Client: What surface of the target does this binder cover?

Consultant: The target is an 18 kDa heat shock protein from Planctomycetaceae, possibly just one domain of it. A minibinder with two main helices lies across some of its strands and loops, near its N-terminal helix.

Client: Here is the target: MSASPSGPVTGSLERIRSEIGRLVDDAWTSGERAMDAIGLRRTSMPAIDVIEHADRVHVAVDLPGVTPESIDVSIVGNMLTVQGSYATILTEGGTTHLSERPRGTFKRLVPLPASVNSEDVRAESRNGVLQISVGKIETAKPRKIPVSGAQPMI

And the starting binder: MSRRERRRIRRRLRELRAELRRLAQFFAERAAARDANGGDDPAAPSLADYREFGRLSDEFQILLEFLEAA

Folding the sequences together gives this model.
Amino acid sequence: MSASPSGPVTGSLERIRSEIGRLVDDAWTSGERAMDAIGLRRTSMPAIDVIEHADRVHVAVDLPGVTPESIDVSIVGNMLTVQGSYATILTEGGTTHLSERPRGTFKRLVPLPASVNSEDVRAESRNGVLQISVGKIETAKPRKIPVSGAQPMI
Amino acid sequence: MSRRERRRIRRRLRELRAELRRLAQFFAERAAARDANGGDDPAAPSLADYREFGRLSDEFQILLEFLEAA
């Protein structure tokens, strides 16, 4: 008799994985046909690291020139959202010859590797890097087992 | 932008949303499995899974902005 994980839920996940694979392949093919859409793929995606510690999850986001007041950080379940706007530079009255810096708004969804406590979140922007630290819930932390010993006399 | 191009973009957006939803569910399920197993999950999401989610999210946002601008 198959275990619960191998039942309908497992079969549904396998089918979903197969569908994702086909959609990814179709997206590559569509990308070749949609050369104009490739020109519209200006990535505003900031570089992100997700680092898991024993009690917390740390997320670092490269946001050069972005003021802390313009950054919105929120958590729903295990999904962290970072959004805001890149700093604008004065272009009025000038001629742009090259534009490679990220512009406009950004919205980055970041799955977290553990269940977290959305009430225990700290965020600080420093030197163009947003540092986010969120505490794990108690059941997601390693347990530390105290070791008791006998009296040290002897 | 033509009506055909707009329809193609909307179809792609629906596909991306479905893919992103399924991946988000995968991440949530693995986090819950880790919690149930004392912090261990041999099927934890890989670096590639994180990159795929990010790449799909970025494509979704770009196409949505393009559709709204048109």

What holds them together?

Consultant: Binder F27, Y50 and F53 gather around target P111, and binder R34 forms a salt bridge with target E52. All structures and changes in binding here are computed, not measured. Each trial is compared with the incumbent, the best design so far.

Client: Would F66W help or hurt the predicted interaction?

Consultant: Neither, really. Binder F66, on the second helix, has no steady target contact. Tryptophan reaches target R41 and the pose shifts, but with no computed benefit, so the starting design stays.

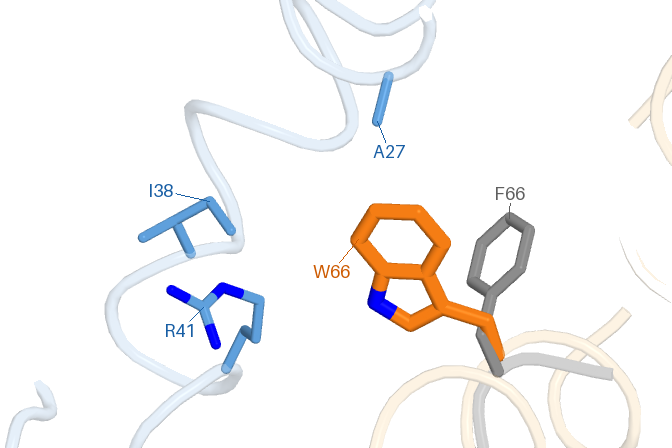
Binder F66W near target A27, I38 and R41, with the old side chain gray, the new one orange and target residues blue. Dashes in these pictures mark polar contacts in a single prediction; the text goes by what most predictions agree on, which may be fewer bonds.

Client: Could F53L together with F66W weaken it?

Consultant: Yes, the pair is predicted to weaken it. Binder F53, on the second helix, rests on target L109 and P111, whereas the variant has no reliable pose. F66W alone is tolerated, so I suspect the loss of the ring at 53.

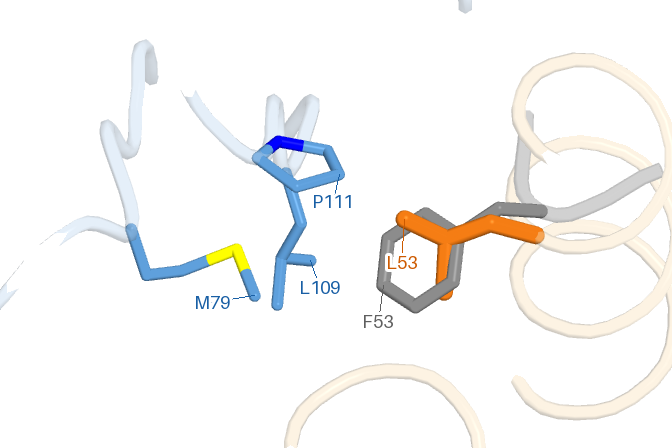
Binder F53L with target M79, L109 and P111.

Client: Rank F27M against the incumbent: which should bind more strongly?

Consultant: The incumbent, by prediction. Binder F27, on the first helix, lies against target P111 and hydrogen bonds through its backbone to target N78. With methionine, the binder cannot be placed confidently. The backbone is chemically unchanged, so the flat ring probably matters, suiting proline better than a flexible chain does.

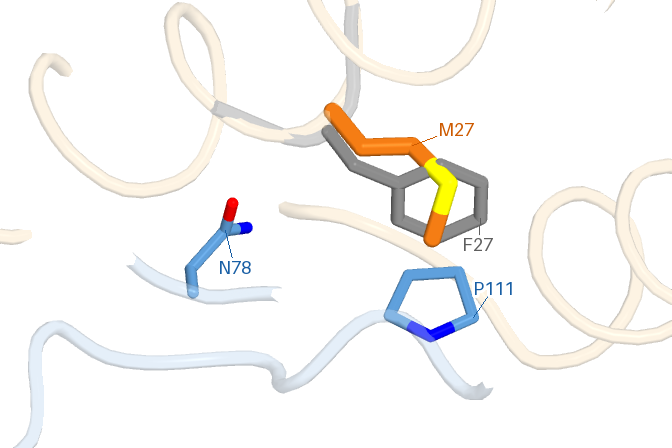
Binder F27M, laid onto the earlier pose, with target N78 and P111.

Client: Is a variant with E19L and S57R predicted to bind worse?

Consultant: Yes, worse. Neither binder E19, on the first helix, nor S57, on the second, has a steady target contact, and the variant's pose is uncertain. The contacts don't explain the loss, and I can't blame either swap separately.

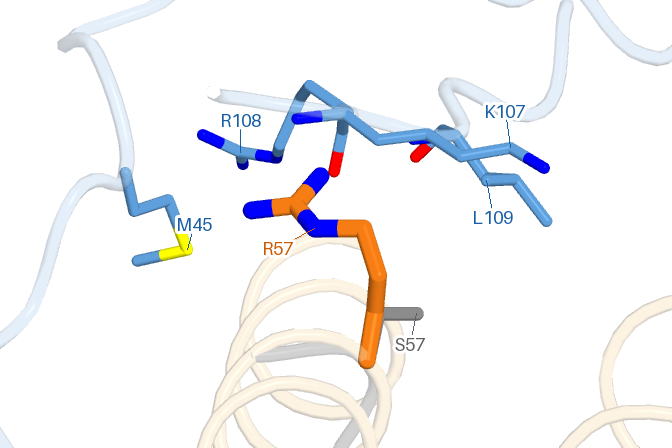
Binder S57R, laid onto the earlier pose, with target M45, K107, R108 and L109.

Client: Would I62D help or hurt?

Consultant: Neither, in the prediction. Binder I62, on the second helix, only grazes target R41 and T43, and aspartate just brushes T43. The pose shifts, bringing binder R21 against target V24, binder F60 against target W28, and binder E29 into a salt bridge with target R17. That yields no net gain, so the incumbent stays.

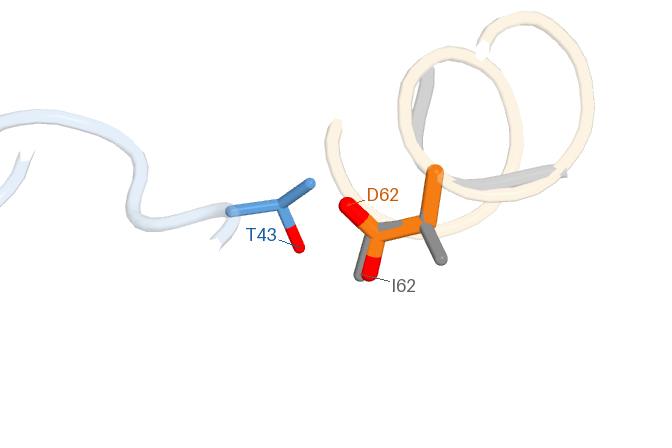
Binder I62D beside target T43.

Client: Could R22Y weaken the interaction?

Consultant: Unlikely; predicted binding stays similar. Neither arginine nor tyrosine at this first-helix position holds a target contact, although the pose moves. Trading charge for a ring seems to matter little there, and the swap isn't kept.

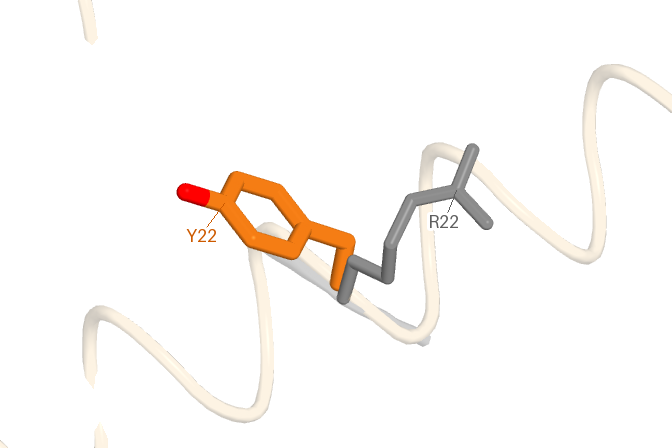
Binder R22Y, with no target residue close enough to draw.

Client: How does I62Y rank against the incumbent?

Consultant: They look equivalent in the model. Tyrosine settles against target T43, which isoleucine hardly reaches, and the pose shifts again. With an acid and an aromatic both making little difference, binder position 62 seems peripheral. Isoleucine stays.

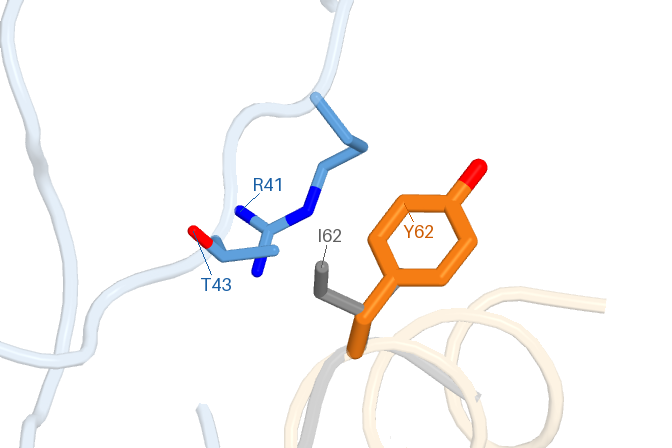
Binder I62Y near target R41 and T43.

Client: Is the L64G variant worse at binding?

Consultant: No, it's predicted to be better, and becomes the incumbent. Neither leucine nor glycine at this second-helix position has a steady target contact. The pose shifts, and binder D58 gains a hydrogen bond to the backbone of target M45. Glycine usually loosens a helix, which might let the binder settle differently, but local contacts don't explain the gain.

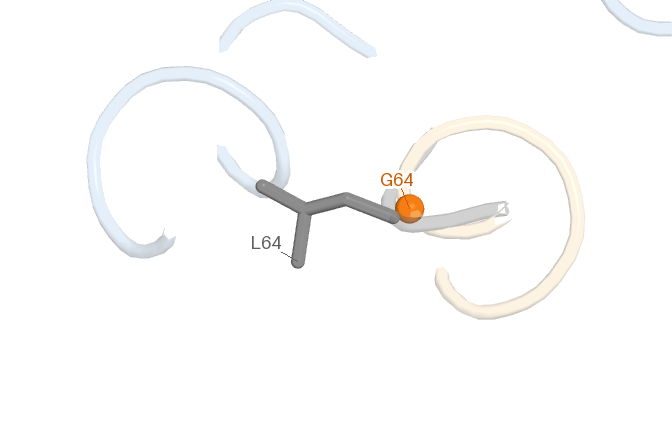
Binder L64G, with no target residue near enough to show.

Client: Would D35L help or hurt?

Consultant: It should help, the model says, and it is carried forward. Binder D35, at the end of the first helix, hydrogen bonds to target S115 and touches target A140. Leucine instead nestles against target S115, I137 and T139, a patch that plausibly prefers a nonpolar partner to a charge.

Target S115 now bonds with the backbone of binder A31. Binder L20 also meets target W28, and binder Y50 meets target P113, though the bond from binder D58 to target M45 is lost.

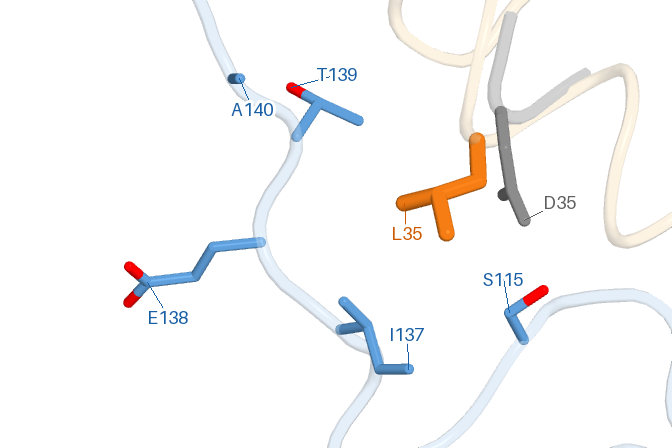
Binder D35L with target S115, I137, T139 and A140.

Client: Could F53L on its own weaken the interaction?

Consultant: Yes, and the predicted loss is large. In the incumbent, binder F53 sits against target W28, L109 and P111; with leucine, no dependable pose emerges. This isolates the swap I suspected earlier. Leucine is hydrophobic too, so the patch seems to need the ring's size and shape.

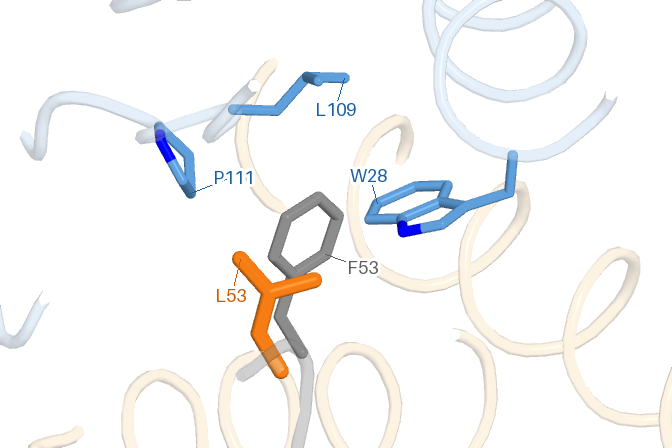
Binder F53L with target W28, L109 and P111.

Client: Which should bind more strongly, R17K or the incumbent?

Consultant: Neither; the predictions look equivalent. Binder R17, on the first helix, leans on target D25 and forms a salt bridge with it. Lysine stays against D25 but hydrogen bonds to its backbone. Either long, positive side chain appears to serve, and arginine remains.

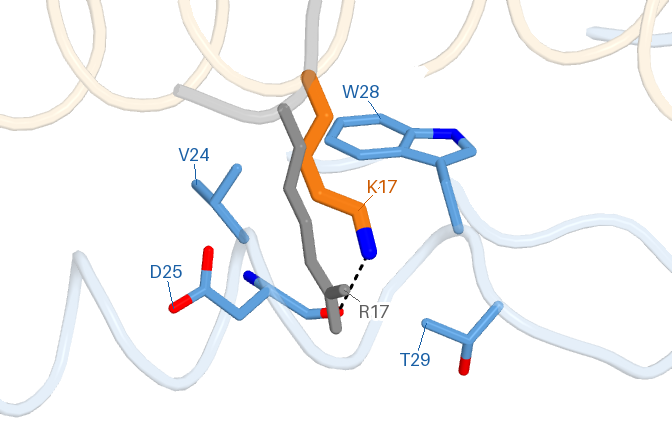
Binder R17K with target V24, D25, W28 and T29.

Client: Is S57Q worse at binding than the incumbent?

Consultant: No, it's computed to be better, and takes over. Binder S57 by now touches target W28. Glutamine keeps that contact, extends to target M45 and L109, and hydrogen bonds to the L109 backbone, while binder R17 stops resting on target D25.

Glutamine's length and neutral amide probably suit a strand backbone flanked by nonpolar side chains. Length may not suffice, since the S57R variant fared worse, though that had a second swap and an earlier parent.

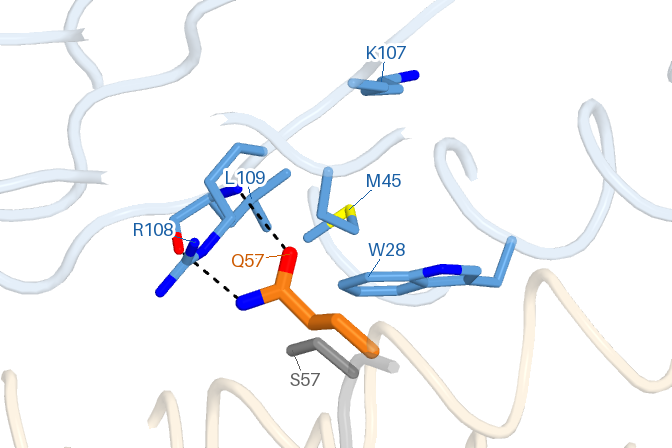
Binder S57Q with target W28, M45 and L109.

Client: Would R21K with A24L help or hurt?

Consultant: Hurt, according to the prediction. Both are on the binder's first helix. Binder R21 lies against target G21 and V24 and forms a salt bridge with target D25; lysine retains only G21. Binder A24 skims target I20, V24 and M79, while leucine presses on I20 and M79, and binder F53 loses its own contact with M79. The missing salt bridge or crowding by leucine could be responsible, but this trial can't separate them.

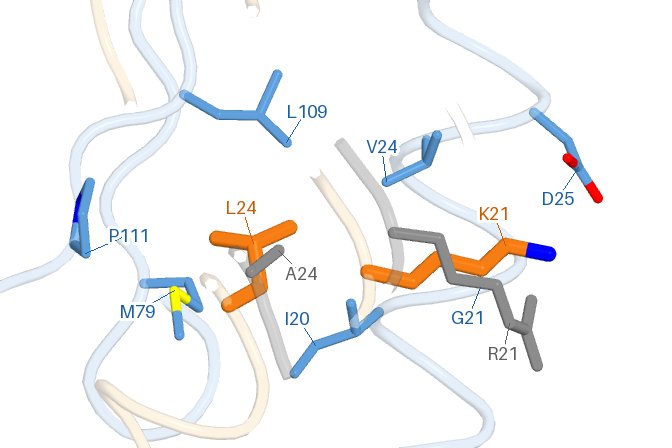
Binder R21K and A24L with target I20, G21, V24, D25 and M79.

Client: Could Q61F with E65N weaken the interaction?

Consultant: Unlikely; the pair is predicted to strengthen it, and both swaps are kept. On the second helix, binder Q61 hydrogen bonds to target S44, whereas phenylalanine lies against target M45. Binder E65 touches target M35, whereas asparagine only brushes target A34. Elsewhere, binder R17 gains a bond to the backbone of target D25, and binder L35 loses touch with target T139. An aromatic ring against methionine is a favorable pairing, but neither swap can take the credit alone.

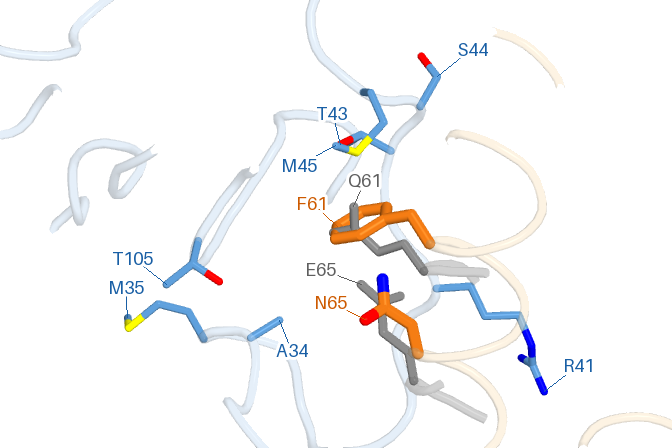
Binder Q61F and E65N with target A34, M35, S44 and M45.

Client: Rank E29D against the incumbent.

Consultant: Their predicted binding looks equivalent. Binder E29, on the first helix, contacts target L13 and forms a salt bridge with target R17. The shorter aspartate keeps the bridge but misses L13, suggesting that charge matters more than reach. Binder L35 regains target T139, and binder D58 trades a backbone hydrogen bond with target M45 for simple contact. Glutamate stays.

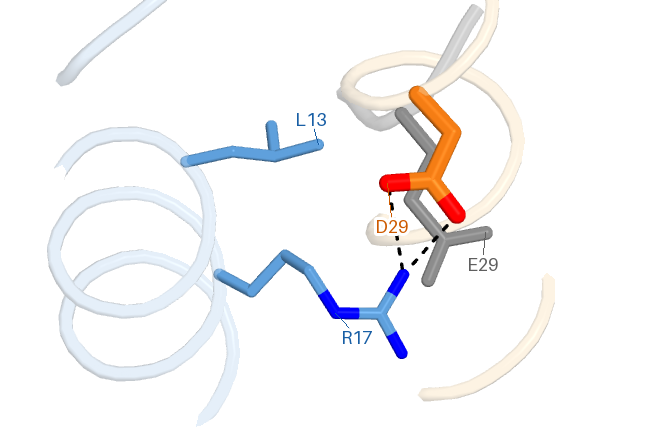
Binder E29D with target L13 and R17.

Client: Is a variant with R17K and F53I worse at binding?

Consultant: Yes, it's predicted to be worse. Binder R17 hydrogen bonds to the backbone of target V24 and D25; lysine touches both but bonds only to D25. Binder F53 covers target M79, L109 and P111, while isoleucine keeps just P111.

New contacts from binder A32, L35 and P45 to target L13, T139 and P113, respectively, don't make up for it, nor does binder R34 moving away from the like charge of target K136. R17K was tolerated in an earlier incumbent, so F53I is the likelier cause.

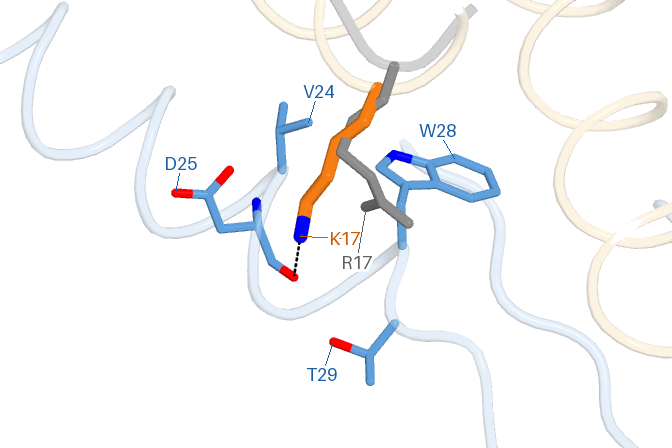
Binder R17K near target V24, D25, W28 and T29.

Client: Which design comes out best overall?

Consultant: The one carrying D35L, S57Q, Q61F, L64G and E65N. It is predicted to bind far better than the start, with a confidently modelled interface.

Its sequence is: MSRRERRRIRRRLRELRAELRRLAQFFAERAAARLANGGDDPAAPSLADYREFGRLQDEFFILGNFLEAA

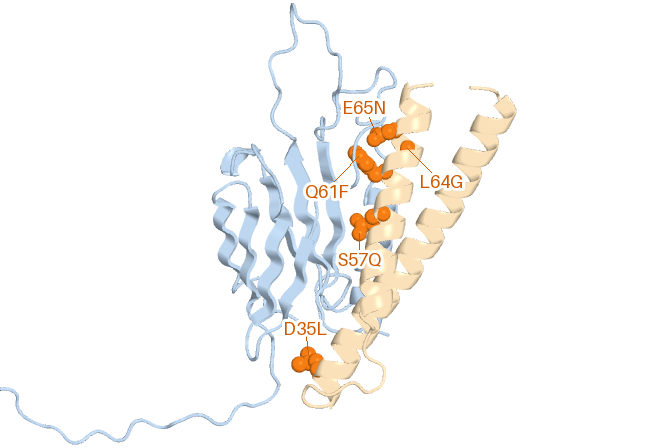
The final complex, with the target pale blue, the binder pale orange and side chains that differ from the start as orange spheres.

Client: So what does this target want from a binder?

Consultant: The predictions favor aromatic rings at binder 27 and 53, over the hydrophobic patch around target P111. They favor leucine at binder 35 against target I137, and glutamine at binder 57 to reach the backbone of target L109. Phenylalanine at binder 61 against target M45 is supported only together with E65N, and glycine at binder 64 seems to act indirectly.

Around that core, the modelled interface has binder L20 and F60 on target W28, binder Y50 on target P111, and binder R34 paired with target E52, though none of these is tested by a swap. Charges are matched, with binder 17 and 21 positive near target D25, and an acid at binder 29 facing target R17.

The predictions argue against replacing the rings at binder 27 or 53 with aliphatic chains, and against pairing R21K with A24L or E19L with S57R. The swaps tried at binder 22, 62 and 66 offer little, even when they add a contact.